The target is a type II toxin-antitoxin system RelE/ParE family toxin from Sphingobacteriaceae.

Target sequence: MNHILRYSPDAETDLDEIDEYYTDISSSVVKNFFKEFFETIAFIEQDPKLFQVRYRGIRIAPMYRYPYGIHYIHNQNSITILRVLHTKRYFK

Starting binder sequence: QRPYRSASWKIALREVDAKGLDPGGPDAEAEFERFFARYTREELRRILASQAEVAGEDDLSEHERAVRRAVLEALQ

Predicted starting complex, target first:
């Protein structure tokens, strides 16, 4: 059963800023970032409870090669991606 | 303040690229349709409004136009 996965406006802004940041470094780096990002999203979709609740009902799925975490909530049949934050900026 | 309130359409473009799909091809178009099938009507309207704040329709690439078509179809 597929969950409805959505991006909050804040998460979209986070991703746009990350896109600009890595694009300024290298087109291959930004492509690799998003490749892993969407692989991590697939893990969340496959098992929304895989990552523990960390704060205020929010779960964090860490990325493997990049120092970012995907902050999300899971309610019934929906998943909302709340933020995509660098590990030094969690809970700011 | 930056006008980029919603970047869902840019995220859809990045997903197609991450899958190695030809952005002008039918497989990319199918991915856009699957991507936007997940959104509510209210969310899709916000995506369109956000896109309009960043660029007019004439400033969009063919790939960006394909994303816009997919969003509009999902609103049907």

All structures and effects on binding here are computed predictions, not measurements.

## Trial 1

With Ser8Val, Ile11Asp, Arg14Ile and Asp17Val, the binder may well bind the target less avidly. In its first helix, Ser8 hydrogen-bonds to target Glu12, while Arg14 and Asp17 form salt bridges with target Asp19 and Lys31. Ile11 rests against the target's Tyr7, Glu12, Leu15 and Phe38. The variant has no reliable pose, plausibly because polar partners turn hydrophobic while a charge enters a largely greasy patch. The starting design remains the baseline.

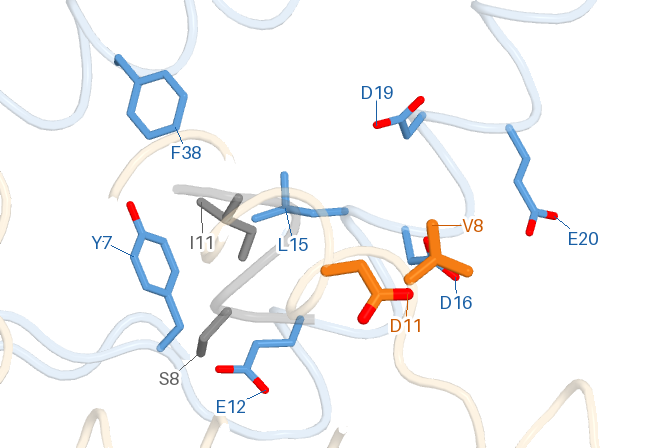
Ser8Val and Ile11Asp near target Tyr7, Glu12, Leu15 and Phe38, with old side chains gray, new ones orange and target residues blue. Throughout, dashed lines are the polar contacts of just the one model drawn; the text goes by what most predictions agree on, which may be fewer bonds.

## Trial 2

The interface after Pro3Asn, Thr40Ser, Glu43Asn and Ala52Arg is predicted to be far more stable. Binder Thr40, in a loop, had no steady contact; Ser40 pairs backbone to backbone with target Leu5 and leans on Arg6. In the third helix, Asn43 gives up glutamate's salt bridge to target Arg6 but still packs there, and now touches Tyr7 and hydrogen-bonds to its backbone. Positions 3 and 52 make no lasting contact before or after.

Elsewhere, binder Arg38 and Tyr39 gain contact with target Leu5, and Ala7 with Asp16. Binder Ser6 and Ala7 lose their hydrogen bonds to target Glu12, and Ile11 leaves Tyr7. A closer fit along the target's strand may explain the gain, though no single replacement can be credited. All four enter the baseline.

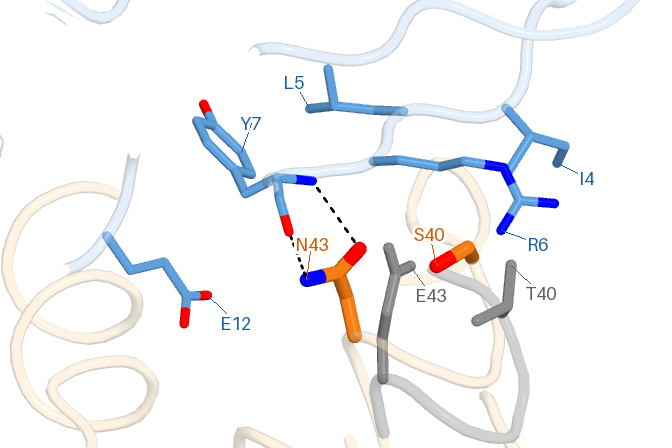
Glu43Asn and Thr40Ser beside target Leu5, Arg6 and Tyr7.

## Trial 3

Adding Ala7Asp, Ser8Gln, Arg14Gly and Glu15Ser should make binding much weaker, and no dependable pose emerges. Binder Arg14 does a lot: besides pairing with target Asp19, it hydrogen-bonds to Thr23 and lies across Val30 and Phe34. Glycine offers none of this and may loosen the helix. Asp7 would also face target Asp16, and serine is probably too short to match Glu15's packing on target Phe38. The baseline stands.

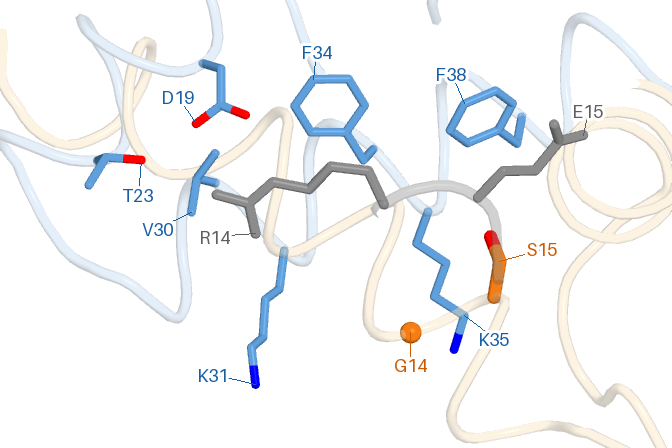
Arg14Gly and Glu15Ser near target Asp19, Thr23, Val30, Phe34 and Phe38.

## Trial 4

In silico, Lys10Arg, Arg14Leu, Ala18Pro and Arg38Lys should sharply lower affinity. The variant cannot be placed with confidence. Binder Lys10 and Arg38 form salt bridges with target Asp16 and Glu45, and their replacements keep the charge. Likelier culprits are Leu14, which cannot pair with target Asp19, and Pro18, which could distort the first helix where it grazes target Phe34, Lys35 and Phe38. None is kept.

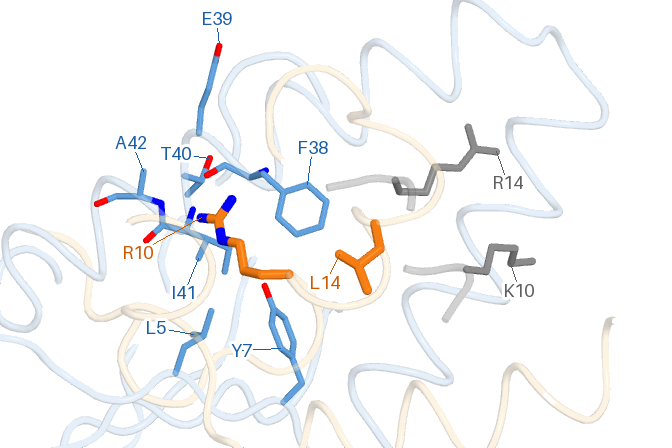
Arg14Leu and Lys10Arg, shown with target Leu5, Tyr7 and Phe38 through Ala42.

## Trial 5

Predicted binding under Ala7Lys, Ser8Glu, Ile11Val and Asn43Gln is severely impaired, with no convincing pose. Glu8 puts a negative charge where serine bonded to target Glu12, and Val11 offers less surface to target Leu15. Gln43 keeps the amide, but its extra length may spoil the bond to target Tyr7's backbone. Any favorable pairing of Lys7 with target Asp16 does not rescue the set, which is dropped.

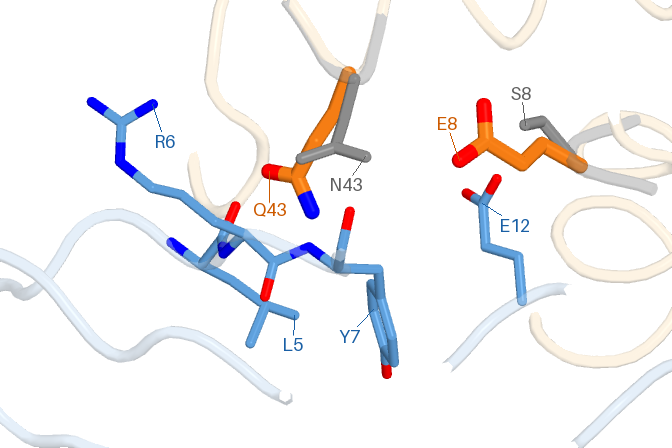
Asn43Gln and Ser8Glu beside target Arg6, Tyr7 and Glu12.

## Trial 6

Introduced into this binder, Ser6Lys, Glu15Asp, Arg38Tyr and Tyr39Met greatly impair modelled binding. Binder Ser6 has no steady contact to lose, but Tyr38 cannot form arginine's salt bridge to target Glu45. Met39 removes the ring lying on target Leu5 and Tyr7, and Asp15 shortens the reach toward target Phe38. With the pose unresolved, these remain suspicions. The baseline is unchanged.

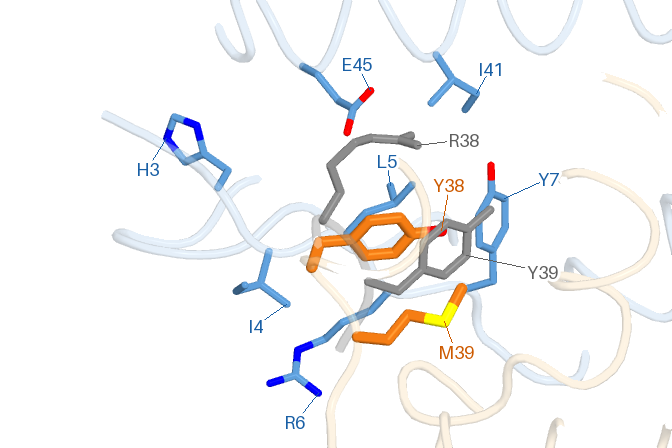
Arg38Tyr and Tyr39Met near target Leu5, Tyr7 and Glu45.

## Trial 7

With Ile11Gln, Asp17Asn, Ala37Gln and Arg38Lys, the binder may well bind far less avidly. No trustworthy arrangement is found. Gln11 brings a polar group against target Leu15, and Lys38 may reach target Glu45 less well than arginine does. Binder Asp17 and Ala37 only brush target Lys31 and Ile4, so their part is harder to judge. All four are discarded.

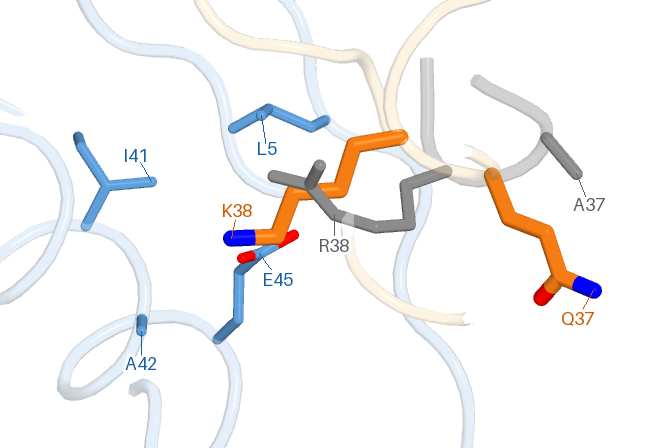
Arg38Lys and Ala37Gln near target Leu5, Ile41 and Glu45.

## Trial 8

The interface after Asp17Glu is plausibly much less stable. In this baseline, binder Asp17 only skims target Lys31, and glutamate keeps the charge while adding a methylene. Yet the complex loses its well-defined pose, which so slight a contact does not explain. Asp17 stays.

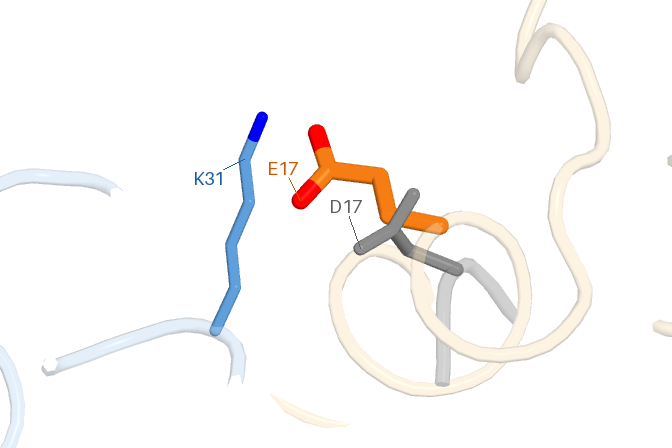
Asp17Glu beside target Lys31.

## Trial 9

Adding Arg14Glu, Lys19Leu, Arg38His and Asn43Arg should weaken binding greatly, leaving the binder's position uncertain. Glu14 would repel target Asp19, His38 is shorter than arginine and mostly neutral opposite target Glu45, and Arg43 sets a bulky positive group beside target Arg6. Binder Lys19 had only grazed target Phe38 and Ala42. The baseline holds.

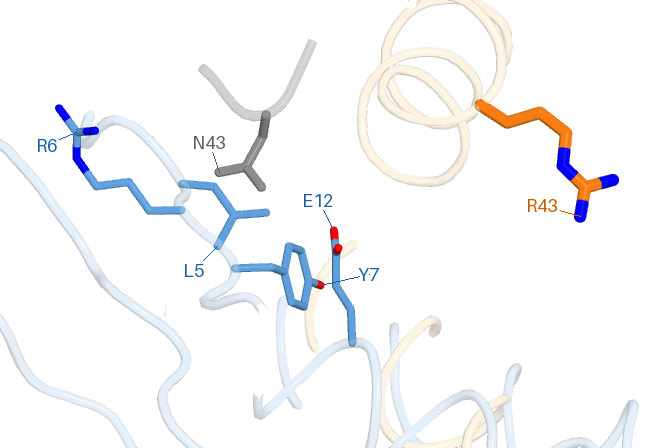
Asn43Arg near target Leu5, Arg6, Tyr7 and Glu12.

## Trial 10

In silico, Tyr39Phe should lower affinity substantially. This binder loop residue packs against target Leu5 and Tyr7, and phenylalanine preserves the ring, yet no credible pose survives. The hydroxyl may matter, although it has no identified hydrogen bond to the target. Tyrosine is retained.

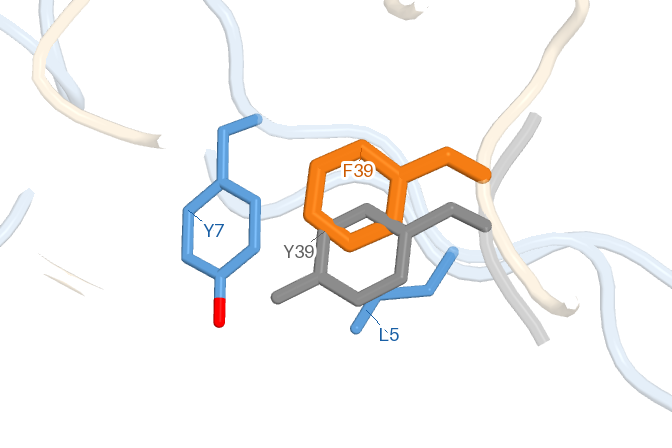
Tyr39Phe against target Leu5 and Tyr7.

## Trial 11

Computed binding under Arg46Lys is heavily impaired. From the binder's third helix, Arg46 hydrogen-bonds to target Tyr7's backbone, packs on Pro9 and forms a salt bridge with Glu12. The lysine variant has no settled pose, suggesting that charge alone is insufficient: arginine's broad guanidinium can serve several partners at once. Arg46 remains.

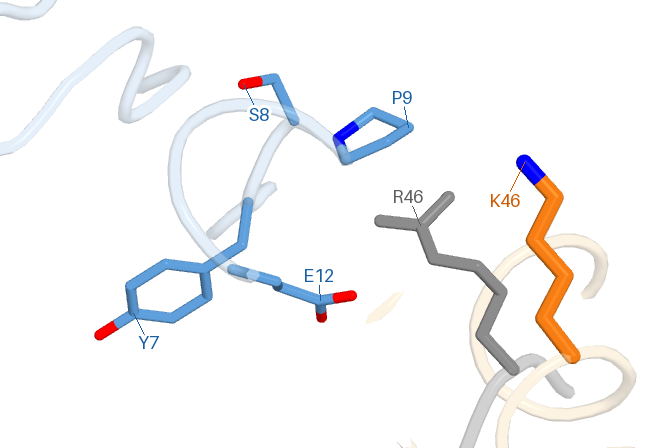
Arg46Lys near target Tyr7, Pro9 and Glu12.

## Trial 12

Ala7Val, Glu15Asn, Arg38Gly and Asn43Phe are predicted to impair binding badly, with no clear docking arrangement. Gly38 forfeits the salt bridge to target Glu45, and the Phe43 side chain cannot hydrogen-bond to target Tyr7. Val7 may crowd target Asp16, while Asn15 offers less to target Phe38. The set is not adopted.

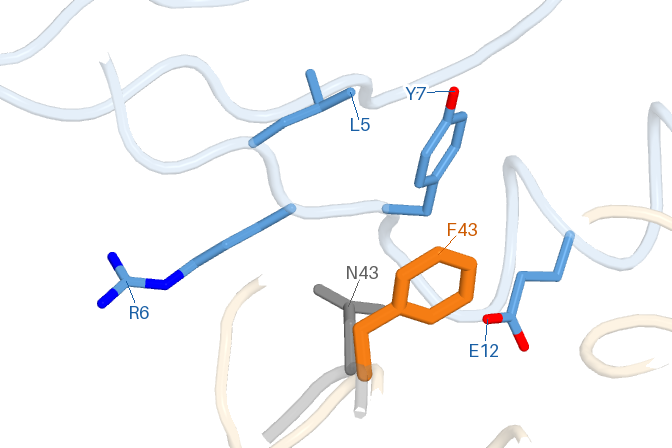
Asn43Phe near target Leu5, Arg6, Tyr7 and Glu12.

## Trial 13

With Ser61Asp, the binder may well bind the target more avidly. Neither residue at this loop position holds a contact with the target. Elsewhere, however, binder Asp17 now forms a salt bridge with target Lys31, and Lys19 settles against target Phe38. The effect is presumably indirect, perhaps through steadying the start of the fourth helix. Asp61 joins the baseline.

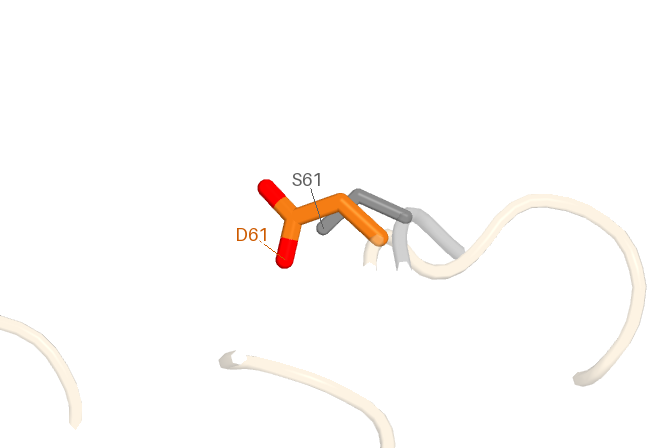
Ser61Asp, with no target residue close enough to draw.

## Trial 14

The interface after Asp17Glu, tried on the new baseline, is again plausibly far less stable. This time binder Asp17 has a salt bridge to target Lys31 at stake, and the variant's pose is indeterminate. Since the result is the same with or without that bridge, side-chain length may matter for some other reason. Aspartate is kept.

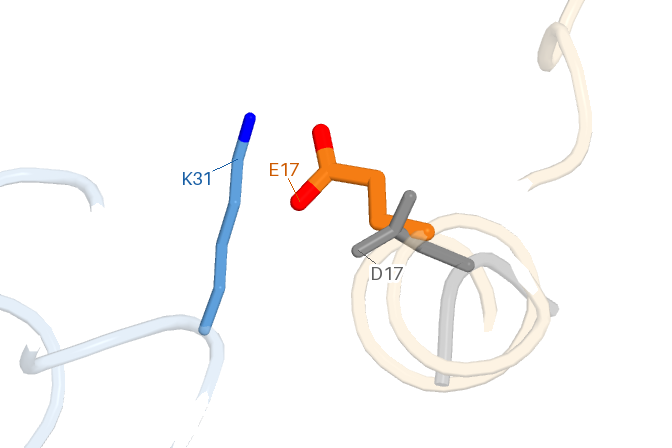
Asp17Glu opposite target Lys31.

## Trial 15

Adding Lys10Val, Ile11Leu, Arg14Pro and Arg46Tyr should make binding far weaker. The binder loses the positive charges facing target Asp16, Asp19 and Glu12, proline interrupts its first helix, and Leu11 reshapes the packing against target Leu15. Any of these could contribute to the lack of a firm pose. None goes forward.

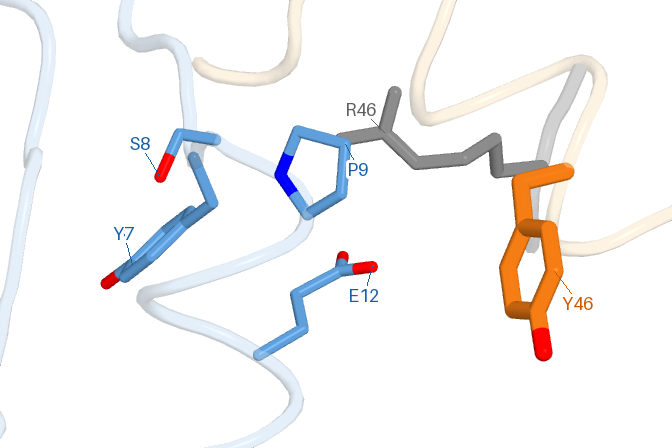
Arg46Tyr near target Tyr7, Pro9 and Glu12.

## Trial 16

In silico, His63Ser should reduce affinity greatly. Binder His63 sits in the fourth helix with no steady target contact, yet the variant cannot be docked reliably. The interface contacts offer no explanation, though an effect on the binder's own fold is possible. His63 stays.

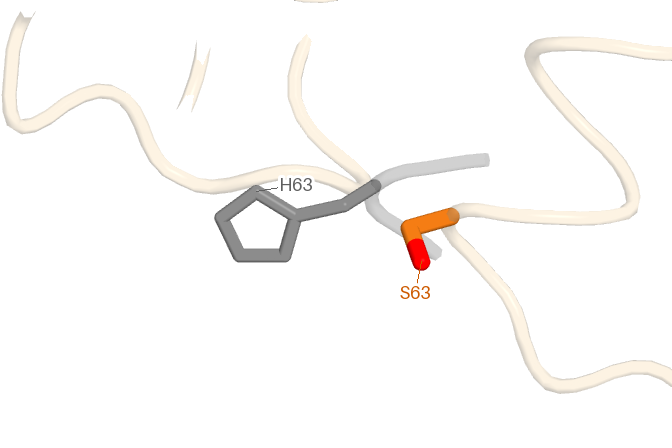
His63Ser, with no target residue near enough to show.

## The final design

The best design is that of trial 13, carrying Pro3Asn, Thr40Ser, Glu43Asn, Ala52Arg and Ser61Asp. Its interface is confidently modelled, and it is predicted to bind far better than the start.

Final binder sequence: QRNYRSASWKIALREVDAKGLDPGGPDAEAEFERFFARYSRENLRRILASQREVAGEDDLDEHERAVRRAVLEALQ

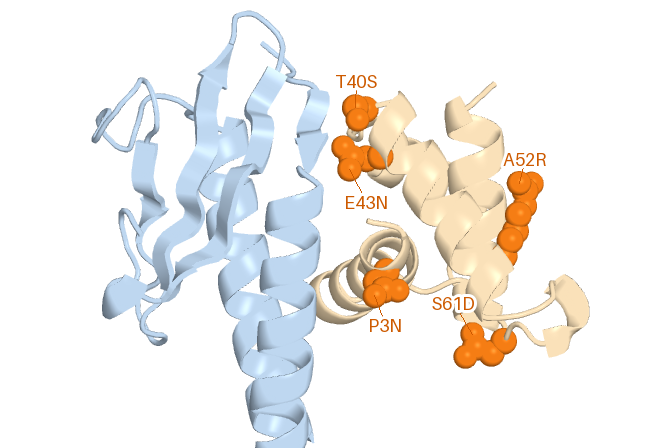
The final complex, with the target pale blue, the binder pale orange and side chains that differ from the start as orange spheres.

## What this target wants

The predictions favor a binder that engages both the target's helices and its strand. On the helical face, they favor positive Lys10 and Arg14 opposite target Asp16 and Asp19, a small hydrogen-bonding Ser8 at Glu12, and aspartate at 17 facing Lys31. Packing comes from small Ala7 on target Asp16, hydrophobic Ile11 on Leu15, and the long Glu15 and Lys19 on Phe38.

Along the strand, they favor backbone pairing from binder Arg38 and Ser40 to target Leu5, with Arg38 also reaching Glu45. Tyr39 supplies a ring against target Leu5 and Tyr7, compact, polar Asn43 meets Tyr7's backbone, and Arg46 links Tyr7, Pro9 and Glu12.

The predictions disfavor removing those charges, placing acids opposite the target's acids, or putting proline or glycine in the first helix, though that evidence comes from combined replacements. The clearest warnings are the isolated ones: conservative Asp17Glu, Tyr39Phe and Arg46Lys each carry a large predicted cost. Positions outside the interface also deserve care, as the predictions favor aspartate at binder position 61 and histidine at 63.